The difficulty with this site is that it is greasy and charged at once. The target, a CBS domain-containing protein from Actinomycetota, offers a mostly helical surface where Leu, Ile, Val and Phe side chains sit among many arginines and a few acids. A binder has to cover the first group without mishandling the second. The starting design is a three-helix minibinder whose first helix lies along target residues 86 to 133, while the third runs past Phe130 towards Arg144.

Everything below, structures and outcomes alike, is computed from predicted models of the interface; nothing has been measured.

Target sequence: MKVKDIMTKRAVCIGPEASAQEAASKMRREKIGSLLVVNEEGKLLGIVTDRIIALDVAGKGLDPRQAKVNDFMEENIISISPEMDLAKAARLLEELEIRYLPVVRNDEVVGILSVSDIARFVQKFIDSIFVELTERVKKRERERR

Starting binder, the first parent: DRRLALYVRYLAAVLELMDALKEDPEDYERILELATEIYELFVVLLRFLLRESGGSRKSRREARERGERVKREYRRLKRLLRRIEEEERRRRRQ

Predicted complex (target, then binder):
Amino acid sequence: MKVKDIMTKRAVCIGPEASAQEAASKMRREKIGSLLVVNEEGKLLGIVTDRIIALDVAGKGLDPRQAKVNDFMEENIISISPEMDLAKAARLLEELEIRYLPVVRNDEVVGILSVSDIARFVQKFIDSIFVELTERVKKRERERR
Amino acid sequence: DRRLALYVRYLAAVLELMDALKEDPEDYERILELATEIYELFVVLLRFLLRESGGSRKSRREARERGERVKREYRRLKRLLRRIEEEERRRRRQ
């Protein structure tokens, strides 16, 4: 199972020249707490969060209509490949204690992987895992007879 | 949040078990190790879920129903693990 099989393909993004106000407005409309900052080519440049805006714009007394995302975004981003094994991606989310990982191919954002995406997938399969294990043991017992 | 970290760890363990079953369904040591970790994490998570009293009546009812479903799945898993261990023990004797 690969990241690309369950990831959200439409990541919510914003440009580096957008204002803090534009970023906050987009977060409010989309009901999300973070945006990927991408250039016109789709290259991932950084991440901006509601916490970053609160602390680095409002907390510094900057005008949110003038403060540009490029000036305050977080640039140290961990991203993953759509070809990454899903279990390894889940361990990375655990280790980093984050809820989202940008998915990047050839420097372009192709999606986002969330704990929620993984949870939905796991919920579908937890019952089937137990059934499959039970059926394998039953089959093995029949074959030995 | 500690609850979130444990939940993500549980999700990862389930994914690893799924991968192990596809890679080598006869690797009973690996399957048992993962299934045991899943159960241990589930017990911890269930205790957190049942201790939370601040949700709505609907939310608490849904949590209890989920807990009961997971308990049934655990009993199935426990029986399966015991059978797998018994089979592996017989194989090693031969």
């Amino acid at each position: 199972m690969k990241v690309k099989d369950i990831m959200t393909k439409r990541a919510v993004c914003i440009g580096p020249e957008a204002s803090a106000q534009e970023a906050a407005s987009k977060m409010r409309r989309e009901k999300i707490g973070s945006l990927l900052v991408v250039n016109e080519e789709g290259k991932l440049l950084g991440i901006v969060t509601d916490r970053i805006i609160a602390l680095d714009v409002a907390g510094k007394g900057l005008d949110p209509r003038q403060a540009k995302v490029n000036d305050f975004m977080e640039e140290n981003i961990i991203s993953i490949s759509p070809e990454m094994d899903l279990a390894k991606a889940a361990r990375l989310l655990e280790e980093l204690e984050i809820r989202y990982l940008p998915v990047v191919r050839n420097d372009e954002v192709v999606g986002i992987l969330s704990v929620s995406d993984i949870a939905r997938f796991v919920q579908k399969f937890i019952d089937s895992i137990f059934v499959e294990l039970t059926e394998r043991v039953k089959k093995r017992e029949r074959e030995r007879r | 949040d500690r609850r979130l970290a444990l939940y993500v760890r549980y999700l990862a363990a389930v994914l690893e078990l799924m991968d192990a079953l596809k890679e080598d369904p006869e690797d009973y040591e690996r399957i048992l190790e993962l299934a045991t970790e899943i159960y241990e994490l589930f017990v911890v998570l269930l205790r957190f879920l049942l201790r939370e009293s601040g949700g709505s009546r609907k939310s608490r009812r849904e949590a209890r129903e989920r807990g009961e479903r997971v308990k049934r799945e655990y009993r199935r898993l426990k029986r399966l693990l015991r059978r797998i261990e018994e089979e592996e023990r017989r194989r090693r004797r031969q």

## p.Tyr7His

Tyr7 is on the binder's first helix, packed against target Ala119. Introducing p.Tyr7His into the binder is predicted to decrease its affinity for the target by a large margin, so the parent stays. The model no longer settles on one way of docking. Histidine is smaller and more polar than tyrosine, which probably suits this patch less well.

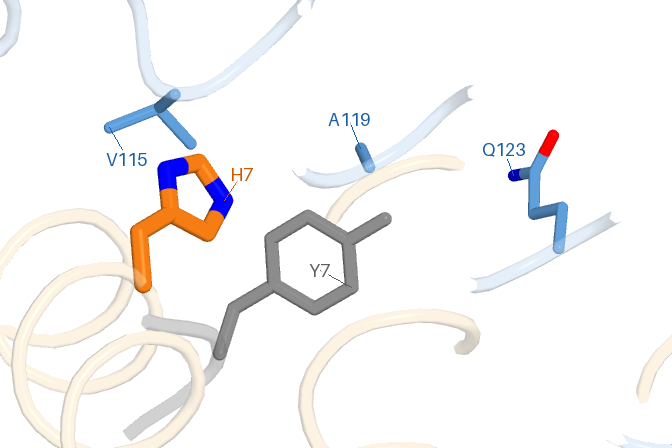
p.Tyr7His laid onto the earlier design's pose, with the old side chain gray, the new one orange and target Val115, Ala119 and Gln123 blue. Dashes in these pictures mark polar contacts in a single prediction; the discussion ignores those that don't recur across predictions.

## p.Met18Asn

Met18, further along the same helix, lies against target Phe121, Phe125 and Ile129. Carrying p.Met18Asn, the binder is, by prediction, severely impaired in binding relative to the parent, which is kept. No reliable placement on the target remains. The likely reason is polarity: an amide is a poor partner for two phenylalanines and an isoleucine.

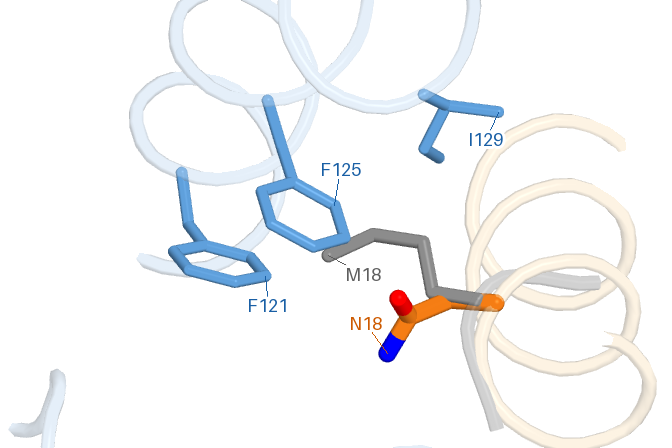
Close-up of p.Met18Asn with target Phe121, Phe125 and Ile129.

## p.Glu26Asp

Glu26 sits in the loop between helices 1 and 2 and forms a salt bridge with target Arg140. The edit p.Glu26Asp makes the binder bind the target about equally well, as modelled, and the parent is retained. Asp26 only grazes target Lys139 and Arg140. It keeps the negative charge on a shorter side chain, which may be why the bridge goes but little else changes.

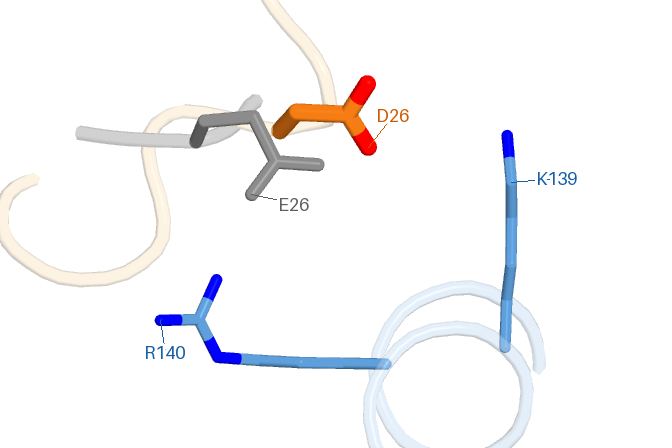
Close-up of p.Glu26Asp with target Lys139 and Arg140.

## p.Leu4Ala

Leu4, near the start of helix 1, packs against target Arg99. The binder with p.Leu4Ala is predicted to underperform the parent by a wide margin, and is dropped. The predicted complex loses its definition. Alanine has far less surface to offer, so lost packing is the plausible cause.

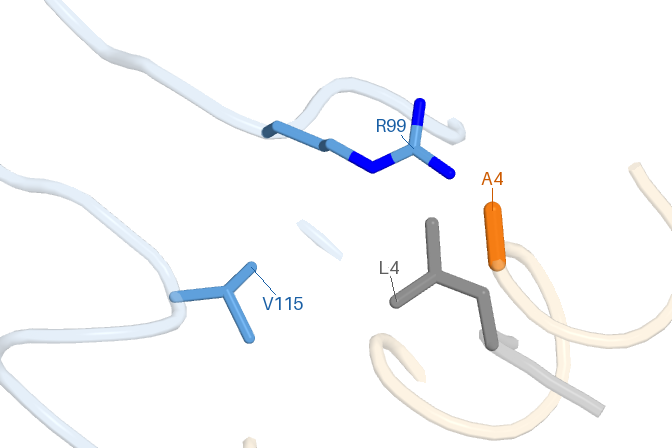
p.Leu4Ala laid onto the earlier design's pose, with target Arg99 and Val115.

## p.Ala5Arg

Ala5, one residue along, makes only slight contact with target Glu94. Introducing p.Ala5Arg is predicted to increase the binder's affinity for the target, a plain gain, and this variant becomes the parent. Arg5 forms salt bridges with target Glu94 and Glu97 and also packs on Glu97. Opposite charges meeting where there was almost no contact is the likely reason.

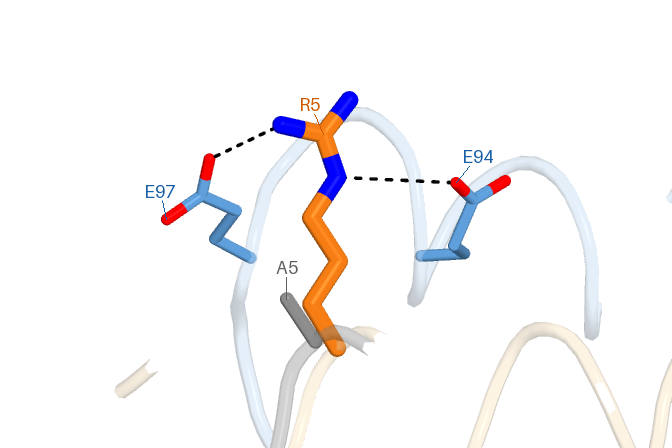
Close-up of p.Ala5Arg with target Glu94 and Glu97.

## p.Leu15Phe

Leu15 is in the middle of helix 1, against target Leu86, Ala87, Phe121 and Val122. Carrying p.Leu15Phe, the binder is predicted to be much impaired in binding relative to the parent, which stands. The docking becomes uncertain. Phenylalanine is just as greasy, so the trouble is more likely its size and shape in a spot already filled by leucine.

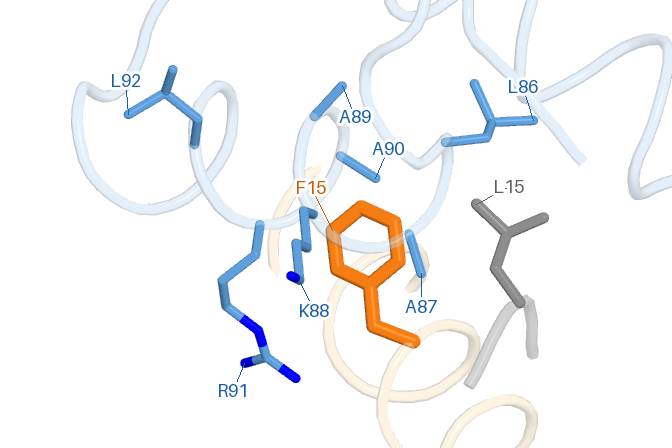
p.Leu15Phe laid onto the earlier design's pose, with target residues Leu86 to Leu92.

## p.Met18Arg with p.Pro25Leu

Two edits come together here. Met18 packs on target Phe121 and Phe125; Pro25, in the first loop, packs on target Arg136. The pair makes the binder bind the target far worse, according to the prediction, so neither edit is kept. The model finds no dependable pose. A charge facing phenylalanines could be part of it, but this variant cannot separate the two edits.

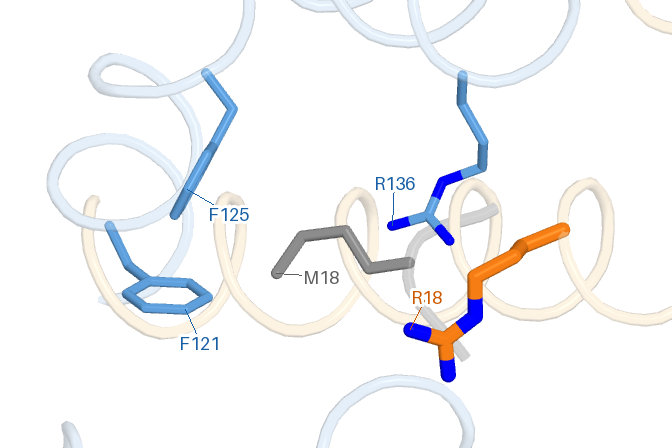
p.Met18Arg laid onto the earlier design's pose, with target Phe121, Phe125 and Arg136.

## p.Glu16Leu with p.Ile31Val

Glu16 on helix 1 holds a salt bridge with target Arg91, and Ile31 on helix 2 packs on target Leu133. The binder with both edits is predicted to fall far behind the parent, which remains in place. Again the interface is not resolved. Losing the charge opposite Arg91 is a bigger chemical change than trimming isoleucine to valine, but the blame can't be assigned.

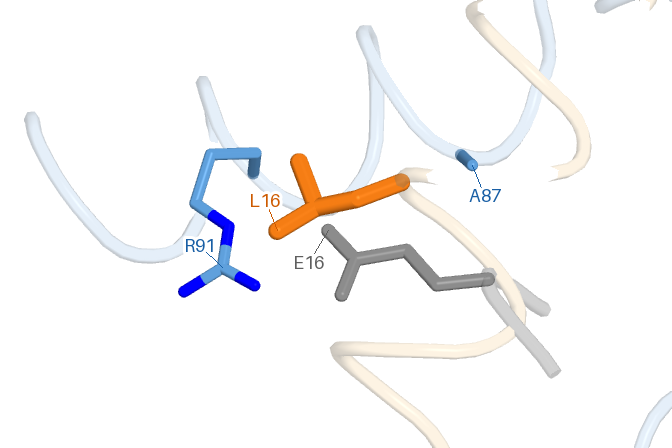
p.Glu16Leu laid onto the earlier design's pose, with target Ala87 and Arg91.

## p.Leu11Asp

Leu11 on helix 1 packs on target Ile118, Ala119 and Val122. Introducing p.Leu11Asp is predicted to decrease the binder's affinity for the target drastically, and the parent is unchanged. The complex can't be placed with any confidence. A negative charge among purely nonpolar neighbors is the probable culprit.

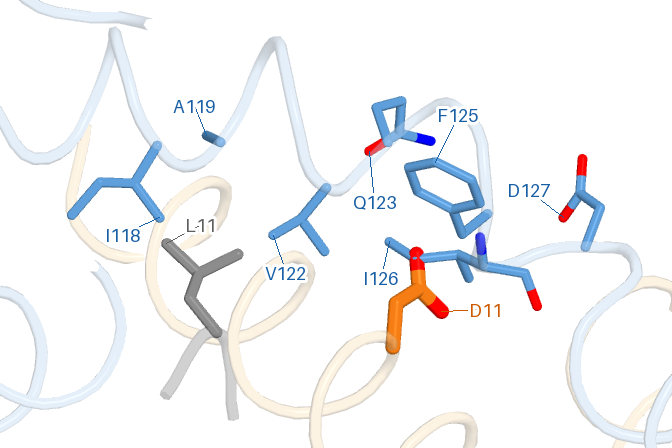
p.Leu11Asp laid onto the earlier design's pose, with target Ile118, Ala119, Val122, Gln123, Phe125, Ile126 and Asp127.

## p.Tyr39Leu

Tyr39 is on helix 2, packed against target Phe130. Carrying p.Tyr39Leu, the binder is, in the model, impaired in binding relative to the parent, though not drastically; the edit is not kept. Leu39 has no lasting contact with the target, the whole pose shifts, and Glu26 loses its salt bridge with target Arg140. Leucine lacks the aromatic ring that tyrosine lays against Phe130, a likely part of the loss.

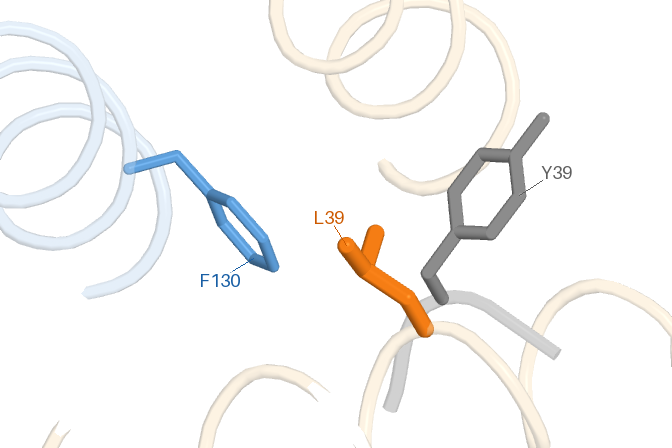
Close-up of p.Tyr39Leu with target Phe130.

## p.Glu87Arg

Glu87, late on helix 3, sits near target Glu141, negative beside negative. The edit p.Glu87Arg makes the binder bind the target better, by prediction, and the variant becomes the new parent. Arg87 now forms a salt bridge with Glu141. Turning a repulsion into an attraction is the simplest explanation, and it seems to outweigh some packing lost by Leu11 and Glu73.

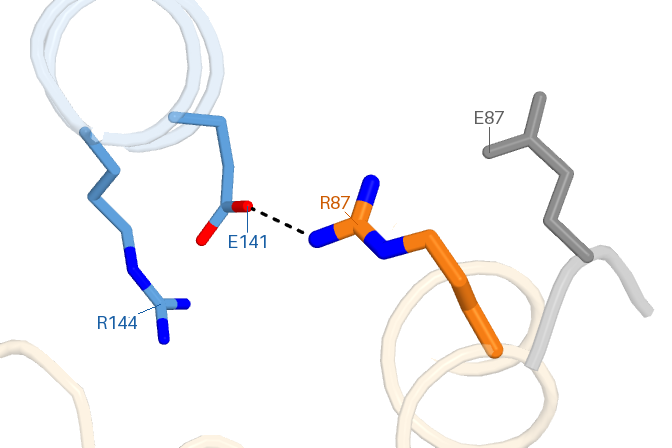
Close-up of p.Glu87Arg with target Glu141 and Arg144.

## p.Glu26Asp on the current parent

In this parent, Glu26 packs on target Arg140 and Arg144 and forms its salt bridge with Arg144. The binder with p.Glu26Asp is predicted to underperform the parent, which is retained. Asp26 bridges to Arg140 instead and no longer packs on either arginine. The shorter acid keeps the charge but probably covers less of the pair.

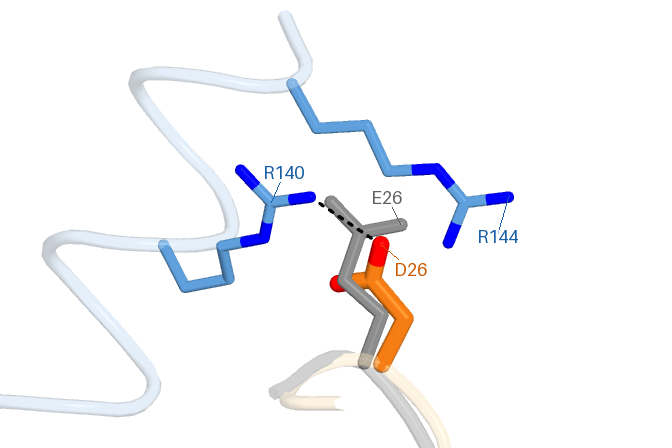
Close-up of p.Glu26Asp with target Arg140 and Arg144.

## p.Glu73Ile

Glu73 on helix 3 packs on target Val131. Introducing p.Glu73Ile is predicted to decrease the binder's affinity for the target sharply, so the parent holds. Yet Ile73 touches both Phe130 and Val131, and Arg69 gains a salt bridge with target Asp127. Elsewhere, Leu15 loses Ile118 and Met18 loses Phe125. The local contacts don't account for so large a drop.

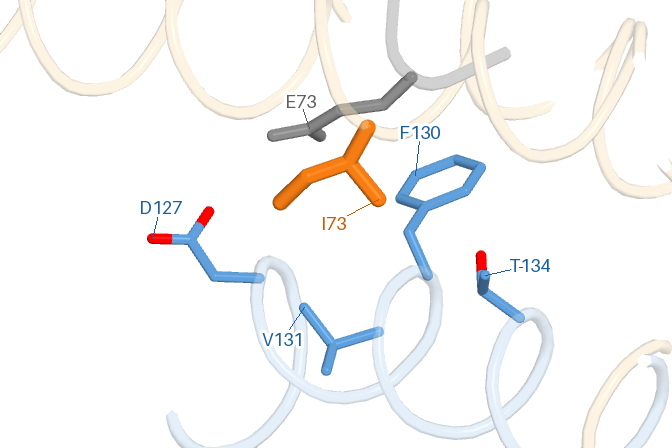
Close-up of p.Glu73Ile with target Asp127, Phe130, Val131 and Thr134.

## p.Ala12Leu

Ala12 on helix 1 packs on target Ala90 and Arg91. Carrying p.Ala12Leu, the binder is predicted to be improved in binding relative to the parent, and it takes over as parent. Leu12 rests on target Ala87 and Arg91. Arg5 loses its contacts with Glu97 along the way, so the extra nonpolar surface of leucine presumably more than compensates.

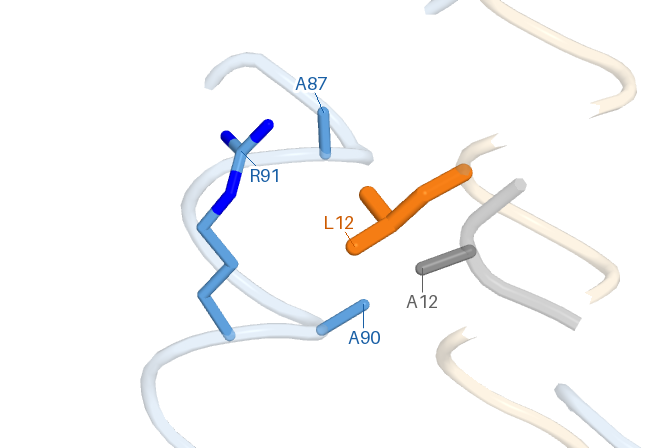
Close-up of p.Ala12Leu with target Ala87, Ala90 and Arg91.

## p.Pro25Leu

This edit now comes alone. In the current parent, Pro25 has no lasting contact with the target. The edit p.Pro25Leu makes the binder bind the target far worse, in the prediction, and is not kept. The docked arrangement is lost. Contacts can't explain this, since there were none to lose; an effect on the binder's own loop is possible but not shown.

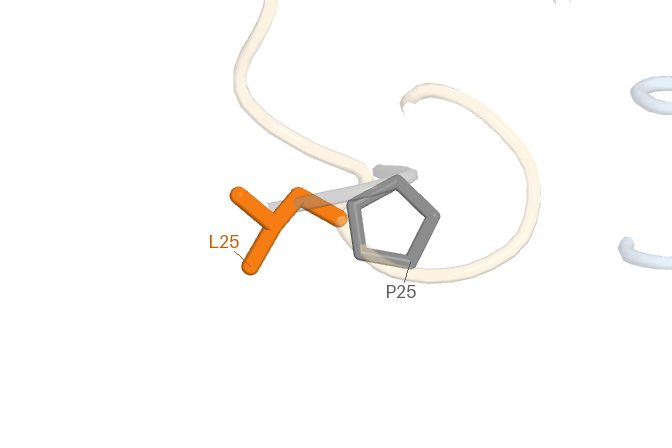
p.Pro25Leu laid onto the earlier design's pose; no target residue is close enough to be drawn.

## p.Val70Asn

Val70 on helix 3 packs on target Phe130. The binder with p.Val70Asn is predicted to trail the parent badly, and the parent stays. Asn70 still lies against Phe130, but Tyr7 loses Ala119 and Val122. A polar amide is a weaker match for an aromatic ring than valine is, which probably contributes.

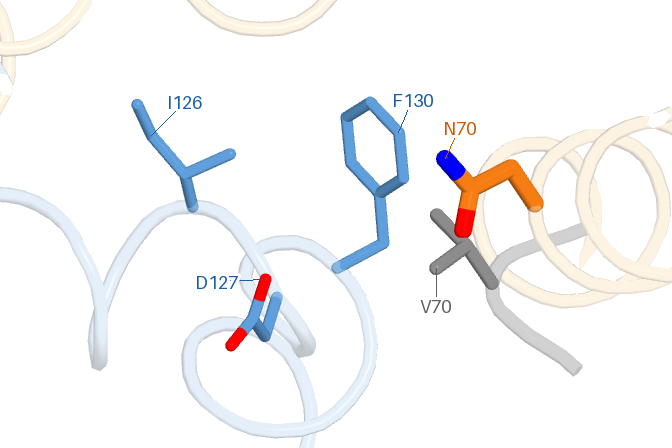
Close-up of p.Val70Asn with target Ile126, Asp127 and Phe130.

## p.Glu73Asn

Glu73 still packs on target Val131. Introducing p.Glu73Asn leaves the binder's predicted affinity for the target about unchanged, and the parent is kept. Asn73 makes the same contact with Val131. Both side chains are polar, and the negative charge does not appear to matter much here.

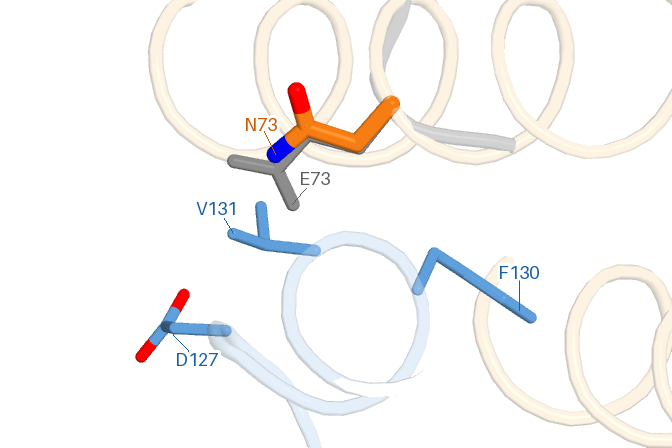
Close-up of p.Glu73Asn with target Asp127, Phe130 and Val131.

## p.Tyr10Gln with p.Leu81Glu

Tyr10 on helix 1 packs on target Val122 and Ile126; Leu81 on helix 3 packs on target Val137. Carrying both edits, the binder is predicted to be improved in binding relative to the parent, and becomes the new parent. Gln10 keeps Val122 only, and Glu81 has no steady contact with the target. Leu4 gains Leu93 and Glu97. The direct contacts shrink, so they don't explain the gain, and the edits can't be credited separately.

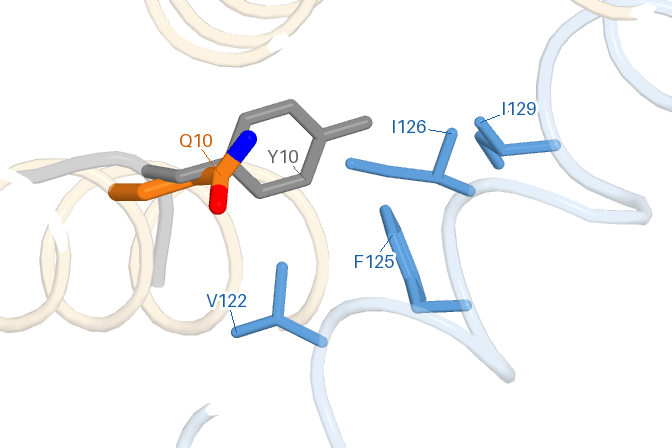
Close-up of p.Tyr10Gln with target Val122, Phe125, Ile126 and Ile129.

## The best design

That last variant is the overall best. It carries p.Ala5Arg, p.Tyr10Gln, p.Ala12Leu, p.Leu81Glu and p.Glu87Arg, and is predicted to bind far better than the starting design.

Final binder: DRRLRLYVRQLLAVLELMDALKEDPEDYERILELATEIYELFVVLLRFLLRESGGSRKSRREARERGERVKREYRRLKRLERRIEERERRRRRQ

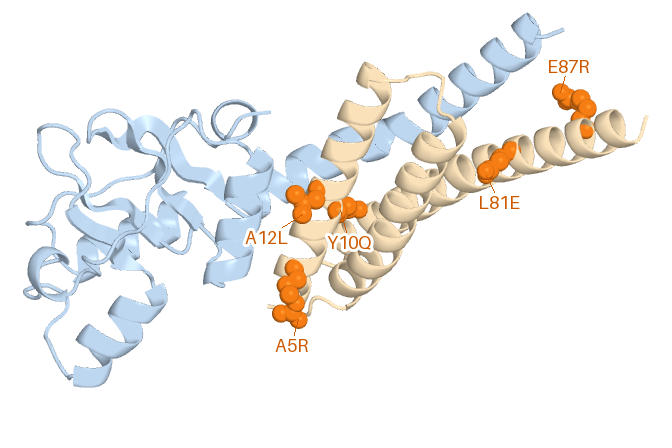
The whole final complex, target pale blue and binder pale orange, with the side chains that differ from the start as orange spheres.

## What this target wants from a binder

The predictions favor a nonpolar stripe along helix 1. Leu4, Leu11, Leu15 and Met18 cover target residues from Leu86 to Phe125, and every replacement tried there does far worse, though p.Met18Arg was only tested alongside p.Pro25Leu. Keep leucine at 15, where even phenylalanine fails, and leucine at 12, where it beats alanine. Tyr7 and Tyr39 are best left as tyrosine, and Val70 should stay nonpolar against Phe130.

Around that stripe, match charges. Arginine is favored at 5, near Glu94, and at 87, opposite Glu141. Glutamate at 26 is at least as good as aspartate beside Arg140 and Arg144. Glu16 faces Arg91 and is a sensible one to keep, but its only test also changed Ile31.

Avoid polar or charged side chains facing the target's phenylalanines, and don't assume that more grease always helps: position 73 accepts asparagine but not isoleucine. Leave Pro25 alone, even without a contact to justify it. Glutamine at 10 and glutamate at 81 are favored only as a pair.